Biochemist: The target is a DUF5615 domain-containing protein from unclassified Halobacteriales: MTGRENPISVLLDENVDRQVLAYLRAEGHEGEHVVDALDTGVEDRGDIAPYARKRDHVVVTKDTDFLAMDERNHAGVFFIDDHTLTAYEIATAIIRAVDAIGDRDSLRSVVFVDNWL

The starting antibody Fv, numbered sequentially along each chain, is: VH: EVQLQESGPSLVKPSQTLSLTCSVTGDLGGPGRWSWIRKFPGNKLEYMGYIKPGGNTKYHPSLKSRISITRDTSKNQHYLQLSSVTTEDTATYYCANEYSGYWGEGTLVTVSA VL: DIVLTQSPATLSVTPGDSVSLSCRASQSVEKKLHWYQQKSHESPRLLIKYANIKSSGIPSRFSGSGSGTDFTLSINSVETEDFGMYFCQQGYTRPWTFGGGTKLEIK

Predicted structure:
């Protein structure tokens, strides 16, 4: 579908396959992988949440620390619970969630990727 | 705000198929996995399996030759079928929604000749 | 299968006491350990998810801790409505499994 309404921008954490971002971009979404983001001169491996907030990225992660985090400290989370999901499954779930929810402000909480398959 | 209710026969004969329905009312606040769990005499719980919103299922390996979990989204119902039952399948059967953490009230199914 | 061992099997207390319930996994489940409460004649209810996150509507007296193989559910100042069964459940490796439960009962 051309002319994506309400594209989102994601930040894939280190343990998420880059192919997820490729699938999302093919559907008109945007984003970065954390490895590329760290190349911006940051020596400290610090918390990626401030980086994601500043750039309005929804974090795509397997890290349960994001589930305990105060929602004001990030700009949204796509949480992957099942470590066996393929990159295609992860991307498909994210696309479904974005299309069904629609509103960027409603994506500022935690969305379980597994629930959108 | 969400209620889940199991229904079906309370007595099933050995070798028959146990068939249960989970009826859902209320607003779940989103999609989620629909699960079946059973509690044996002695308070032992077994996670039987689930169905995802997309229709894919995952089953406990010991049950996968006998279990089927299906759904009818137009009726807000989920179904459990367990074939070839024995007295060891006597348990209280629960449906649950993993997104909300709510379980149904449970229904006791006794397998007896 | 990952075995979850809960202890003690029974815990008898007076309302107002503070208690800790233990769940130990046979191998690491990281933080994918959840706690359920089941009162007599009621359905189970999710109390704590992912080791230490309270589910919606759960009183502040409940808390969870742990990671890996050793997990604790704590109840500060037990109330009369807290008596019942408590189960841990791991969601790390299929098949997902439950502990044998701890019965919290009035002394």
């Amino acid at each position: 579908m051309t002319g994506r309404e309400n594209p989102i921008s994601v930040l894939l954490d280190e343990n998420v396959d880059r192919q997820v971002l490729a699938y999302l971009r093919a559907e008109g979404h945007e984003g970065e992988h954390v490895v590329d983001a760290l190349d911006t001169g940051v020596e400290d491996r610090g918390d990626i949440a401030p980086y994601a907030r500043k750039r309005d990225h929804v974090v795509v992660t397997k890290d349960t620390d994001f589930l305990a985090m105060d929602e004001r400290n990030h700009a949204g989370v796509f949480f992957i619970d099942d470590h066996t999901l393929t990159a295609y499954e992860i991307a498909t779930a994210i696309i479904r969630a974005v299309d069904a929810i629609g509103d960027r402000d409603s994506l500022r909480s935690v969305v379980f990727v597994d629930n959108w398959l | 705000e969400v209620q889940l209710q199991e229904s079906g026969p309370s007595l099933v004969k050995p070798s028959q198929t146990l068939s249960l329905t989970c009826s859902v009312t209320g607003d779940l606040g989103g999609p989620g996995r629909w699960s079946w769990i059973r509690k044996f005499p002695g308070n032992k719980l077994e996670y039987m399996g689930y169905i995802k919103p997309g229709g894919n299922t995952k089953y406990h390996p010991s049950l996968k030759s006998r279990i089927s979990i299906t759904r009818d989204t137009s009726k807000n119902q989920h179904y459990l079928q367990l074939s070839s039952v024995t007295t060891e399948d006597t348990a209280t059967y629960y449906c649950a929604n993993e997104y909300s953490g709510y379980w149904g009230e449970g229904t006791l199914v006794t397998v007896s000749a | 299968d990952i075995v979850l061992t809960q202890s003690p099997a029974t815990l008898s207390v007076t309302p107002g006491d503070s208690v800790s319930l233990s769940c130990r996994a046979s191998q690491s489940v990281e933080k994918k350990l959840h706690w359920y409460q089941q009162k007599s004649h009621e359905s189970p209810r999710l109390l704590i998810k992912y080791a230490n996150i309270k589910s919606s509507g759960i009183p502040s007296r409940f808390s969870g801790s742990g990671s890996g193989t050793d997990f604790t559910l704590s109840i500060n100042s037990v109330e009369t409505e807290d008596f019942g069964m408590y189960f841990c459940q791991q969601g790390y490796t299929r098949p997902w499994t439950f502990g044998g439960g701890t019965k919290l009962e009035i002394k």

Where do they meet?

Structural biologist: The light chain covers target Leu67, Phe79, Phe112 and the loop carrying Asp81 and Asp82. The heavy chain meets the target's C-terminal Asn115, Trp116 and Leu117. All structures and outcomes here are computed predictions, not measurements.

Biochemist: Are heavy-chain G54A and Y99N likely to strengthen binding? Gly54 makes a backbone hydrogen bond with target Leu117, and Tyr99 grazes target Asn115.

Structural biologist: Yes, the prediction improves, and both carry forward. Ala54 rests against Leu117, heavy-chain Lys52 loses its packing there, and Asn99 still only grazes Asn115. These contacts don't clearly explain the gain.

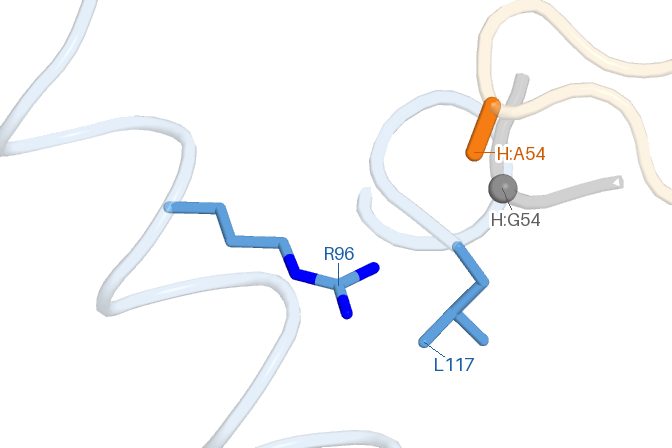
Heavy-chain G54A, with the old residue gray, the new orange, and target Arg96 and Leu117 blue. Only one of the repeated predictions is pictured each time, with dashes for its possible hydrogen bonds; only those that persist from model to model count as bonds in the text.

Biochemist: Do heavy-chain A54S and light-chain I53D tend to improve or spoil binding? Ala54 touches target Leu117; Ile53 lies against target Leu67 and Ala68.

Structural biologist: They are predicted to spoil it badly. Ser54 hydrogen-bonds to Leu117's backbone, but Asp53 makes no lasting contact. A carboxylate probably suits that hydrophobic patch poorly.

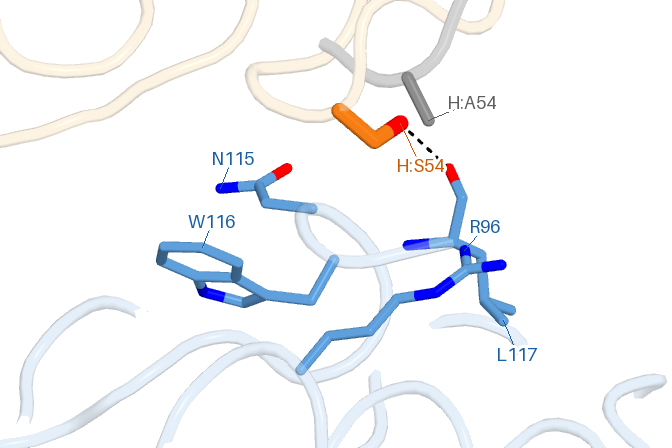
Heavy-chain A54S beside target Asn115, Trp116 and Leu117.

Biochemist: Are heavy-chain P31Q and G32S predicted to strengthen or weaken binding? Pro31 sits against target Trp116, and Gly32 brushes target Asn115.

Structural biologist: Predicted to weaken it. Gln31 only skims those residues, and Ser32 loses contact. Losing proline's rigid ring may be the cost.

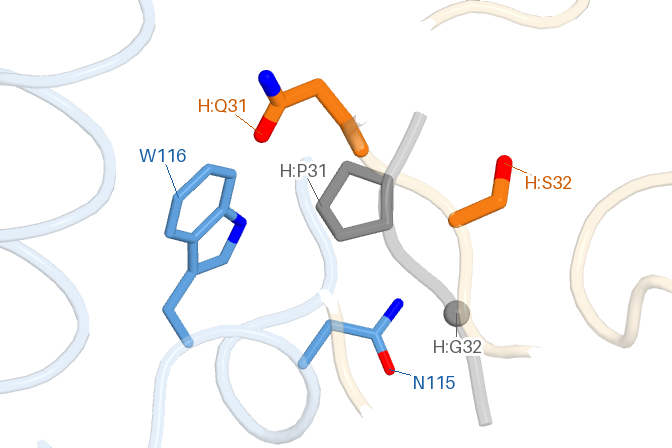
Heavy-chain P31Q and G32S with target Asn115 and Trp116.

Biochemist: Are light-chain K32E and Y50D likely to help? Lys32 salt-bridges target Asp81 and bonds to its backbone. Tyr50 hydrogen-bonds to Asp81 and nestles among target Thr64, Leu67, Phe79 and Phe112.

Structural biologist: No, predicted binding is far weaker, with no reliable placement of the antibody. The new carboxylates may repel Asp81, and the aromatic ring is gone.

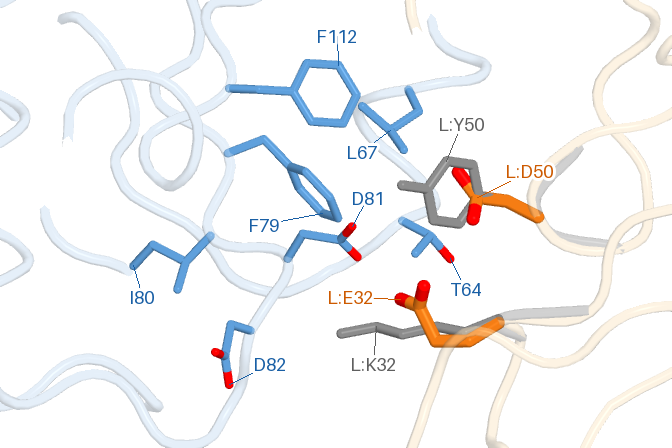
Light-chain K32E and Y50D, overlaid on the earlier pose, with target Leu67, Phe79, Asp81 and Phe112.

Biochemist: Do light-chain I53Y and R94S improve or spoil things? Ile53 covers target Leu67 and Ala68; Arg94 salt-bridges target Asp82.

Structural biologist: They spoil predicted binding. The pose shifts, with Tyr53 against target Leu67, Val110 and Phe112, and Ser94 disengaged. The new packing apparently cannot offset the lost salt bridge and displaced contacts.

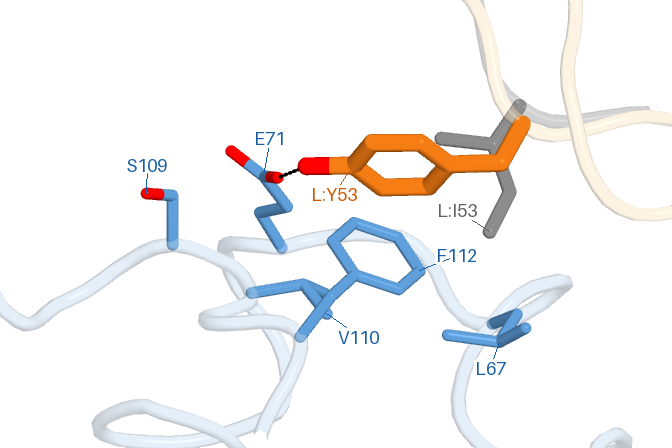
Light-chain I53Y, with the old binder overlaid on the new pose, near target Leu67, Val110 and Phe112.

Biochemist: Would heavy-chain P31L and light-chain K32D strengthen or weaken binding? They replace the proline on target Trp116 and the lysine paired with target Asp81.

Structural biologist: They are predicted to weaken it greatly, leaving no trustworthy pose. An acid facing Asp81 is again a plausible cause, though Leu31 may contribute.

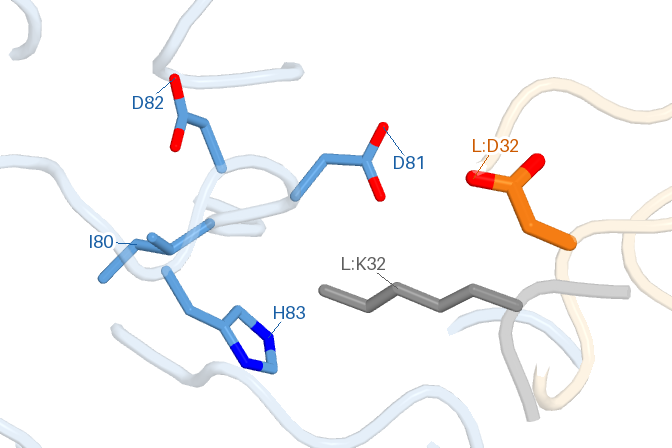
Light-chain K32D with target Asp81, Asp82 and His83.

Biochemist: Are light-chain Y50V and R94I likely to strengthen binding? Tyr50 covers the patch around target Phe79, and Arg94 pairs with target Asp82.

Structural biologist: No, modelled binding is much weaker, and the pose is uncertain. Presumably valine cannot replace tyrosine's reach and hydroxyl, nor isoleucine the positive charge.

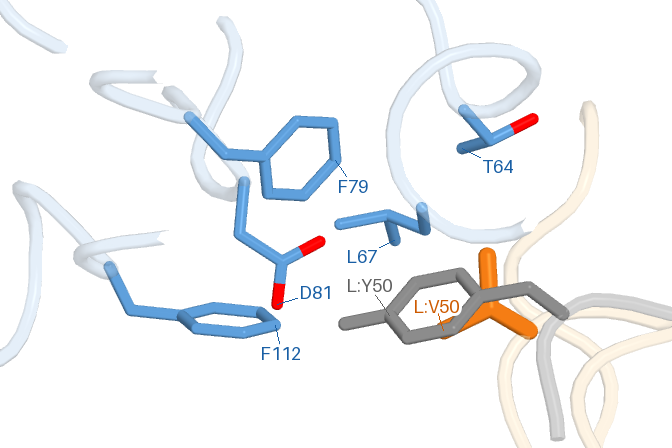
Light-chain Y50V, overlaid on the earlier pose, with target Leu67, Phe79, Asp81 and Phe112.

Biochemist: Do heavy-chain K52L and A54G tend to help or hurt? Lys52 skims target Asp114 and Leu117, while Ala54 rests on Leu117.

Structural biologist: They help in the prediction, giving the best design so far. Leu52 takes over the packing against Leu117, which the restored Gly54 only brushes, and heavy-chain Glu98 hydrogen-bonds to target Asn115. Leucine plausibly suits a nonpolar neighbour better than lysine does.

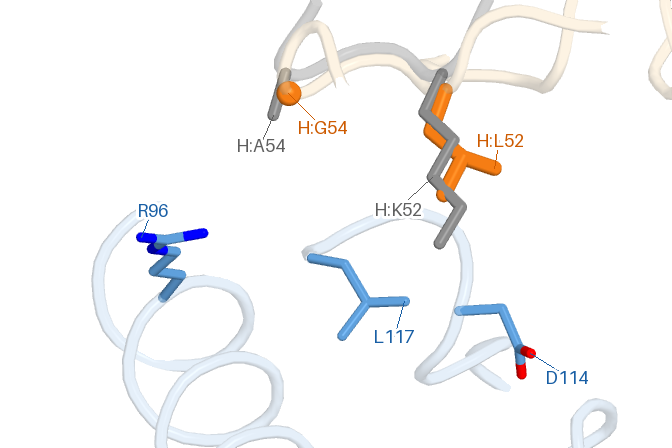
Heavy-chain K52L and A54G with target Arg96, Asp114 and Leu117.

Biochemist: Is binding stronger or weaker with light-chain K31R and I53T? Lys31 salt-bridges target Asp65; Ile53 contacts target Leu67 and Ala68.

Structural biologist: Predicted to be far weaker. Arg31 keeps the salt bridge, but Thr53 merely grazes Ala68, and the heavy-chain Glu98 bond disappears. Lost hydrophobic packing seems the likeliest cause.

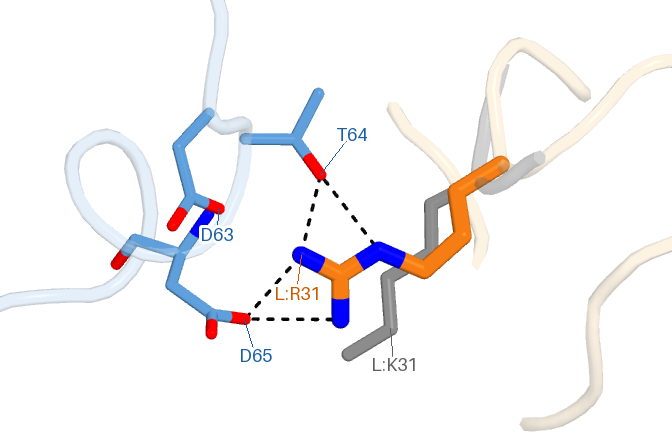
Light-chain K31R beside target Asp63, Thr64 and Asp65.

Biochemist: Are heavy-chain R33K and light-chain Y92D likely to help? Arg33 now just brushes target Asn115, and Tyr92 leans on target His83.

Structural biologist: No, predicted binding weakens. Lys33 stays marginal, while Asp92 loses His83. Swapping an aromatic ring for an acid near the acidic loop probably hurts.

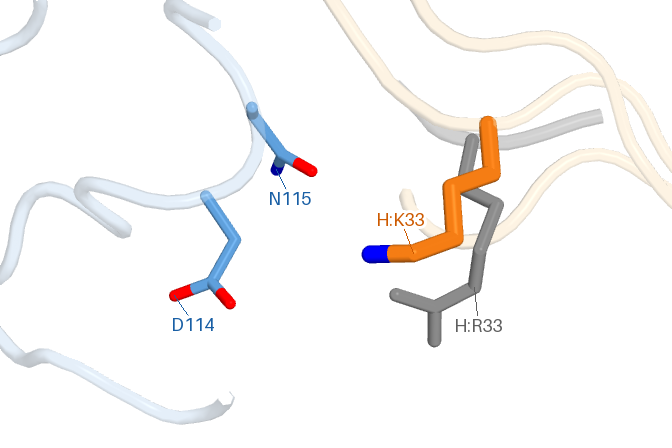
Heavy-chain R33K with target Asp114 and Asn115.

Biochemist: Do heavy-chain G32P and P53A improve or spoil binding? Gly32 grazes target Asn115, and Pro53 packs against it.

Structural biologist: They are predicted to improve it, and both are kept. Pro32 makes little contact, but Ala53 touches target Trp116 and bonds backbone to backbone with Asn115. Heavy-chain Pro31 and Gly54 gain backbone hydrogen bonds to target Asn115 and Leu117, respectively. Alanine has the backbone NH that proline lacks, which may allow this closer pairing.

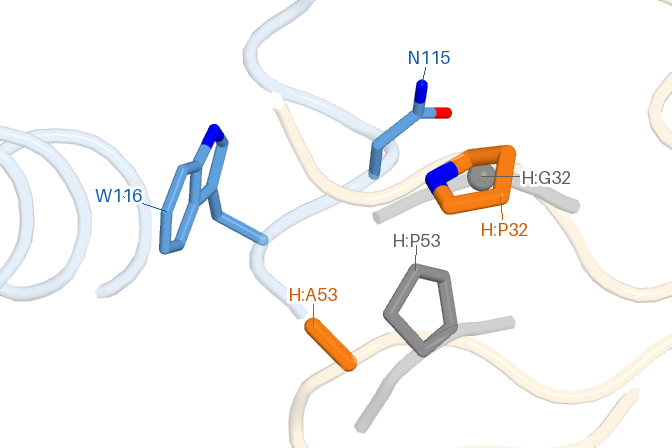
Heavy-chain G32P and P53A with target Asn115 and Trp116.

Biochemist: Would heavy-chain P31V and light-chain Y92D strengthen or weaken binding? Pro31 now engages target Asn115 and Trp116; Tyr92 touches target His83.

Structural biologist: Predicted to weaken it. Neither replacement holds a contact. Heavy-chain Pro32 takes over packing against Asn115 and Trp116, but apparently that is not enough.

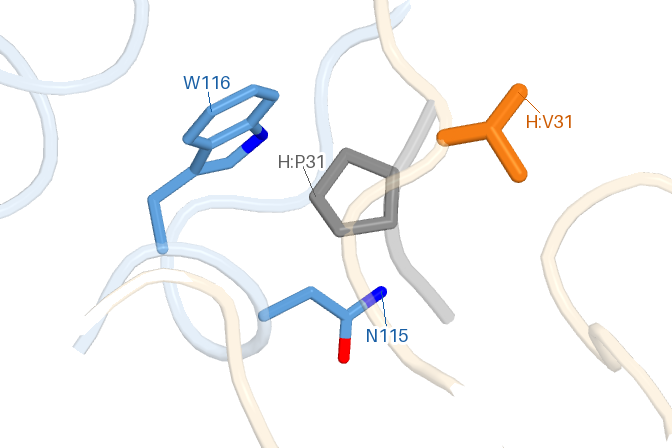
Heavy-chain P31V with target Asn115 and Trp116.

Biochemist: Are heavy-chain G29I and W34L likely to strengthen binding? Neither original residue consistently touches the target.

Structural biologist: No, they are predicted to be about neutral. Ile29 skims target Ala100, Ile101 and Trp116, while Leu34 stays out of contact. Heavy-chain Pro32 replaces Pro31 against the target, perhaps an even trade. Neither mutation is kept.

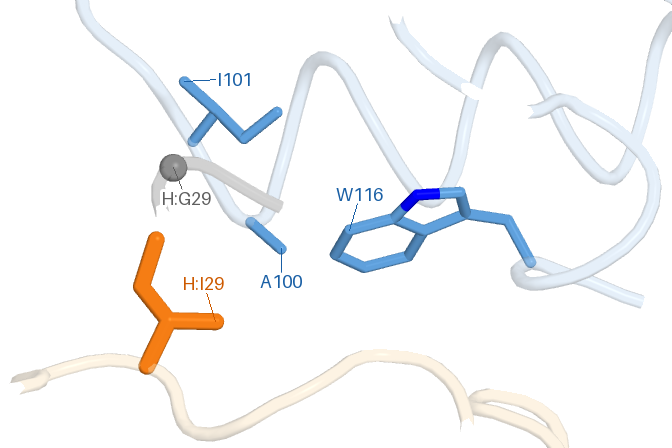
Heavy-chain G29I, with the old binder overlaid on the new pose, near target Ala100, Ile101 and Trp116.

Biochemist: Do light-chain K32M and I53W tend to help or hurt? Lys32 holds target Asp81, and Ile53 covers target Leu67 and Ala68.

Structural biologist: They hurt predicted binding severely. Met32 touches target His83 but loses Asp81; Trp53 keeps Leu67 but loses Ala68. Hydrophobic bulk seems a poor substitute for charge and fit.

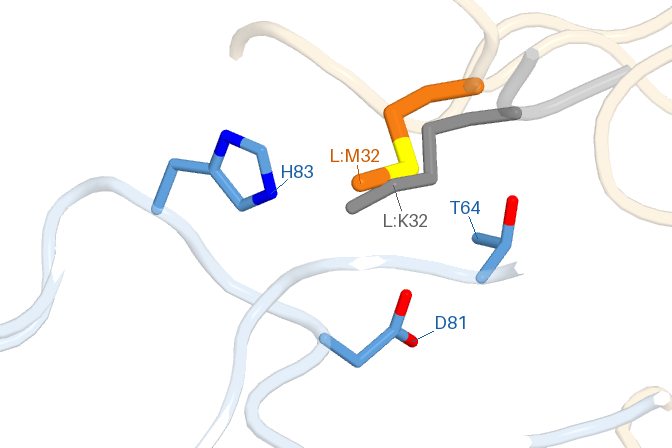
Light-chain K32M with target Thr64, Asp81 and His83.

Biochemist: Are heavy-chain P31F and R33K predicted to strengthen or weaken binding? Pro31 engages target Asn115 and Trp116; Arg33 brushes target Asp81 and Asn115.

Structural biologist: Predicted to weaken it. Phe31 loses contact, though Lys33 and heavy-chain Pro32 pack against Asn115. Since losing Pro31's contacts was tolerated with G29I and W34L, proline may matter for loop shape.

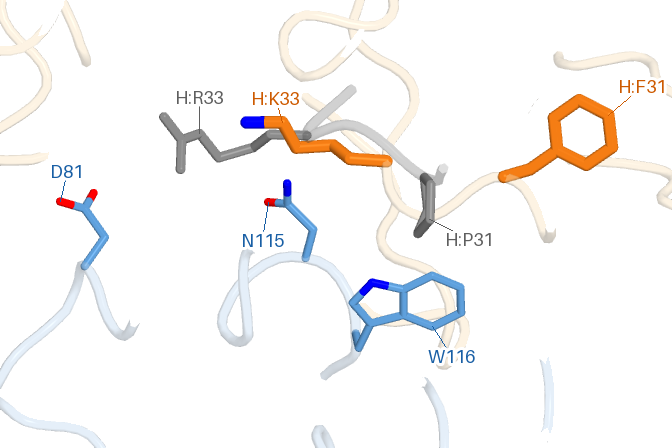
Heavy-chain P31F and R33K with target Asp81, Asn115 and Trp116.

Biochemist: Which design is best overall?

Structural biologist: The one carrying heavy-chain G32P, K52L, P53A and Y99N, predicted to bind far better than the start, with a confidently modelled interface: VH: EVQLQESGPSLVKPSQTLSLTCSVTGDLGGPPRWSWIRKFPGNKLEYMGYILAGGNTKYHPSLKSRISITRDTSKNQHYLQLSSVTTEDTATYYCANENSGYWGEGTLVTVSA VL: DIVLTQSPATLSVTPGDSVSLSCRASQSVEKKLHWYQQKSHESPRLLIKYANIKSSGIPSRFSGSGSGTDFTLSINSVETEDFGMYFCQQGYTRPWTFGGGTKLEIK

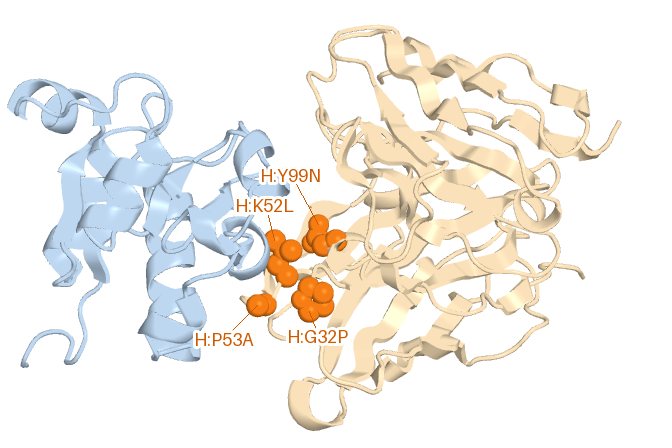
The final complex, with the target pale blue, the binder pale orange and side chains differing from the start as orange spheres.

Biochemist: What does this target want from a binder?

Structural biologist: The mutations came in pairs, so individual roles are inferred. On the light chain, the predictions favor positive Lys32 and Arg94 facing target Asp81 and Asp82, aromatic Tyr50 on the target's Phe79 patch, Tyr92 on target His83, and aliphatic Ile53 on target Leu67 and Ala68.

On the heavy chain, they favor Pro31 and Pro32 in the loop by target Trp116, nonpolar Leu52 against target Leu117, small Ala53 and Gly54 pairing with the target's C-terminal backbone, and Asn99 hydrogen-bonding to target Asn115.

They disfavor new acids near the target's acidic loop, polar or bulky replacements for light-chain Ile53, and replacing heavy-chain Pro31.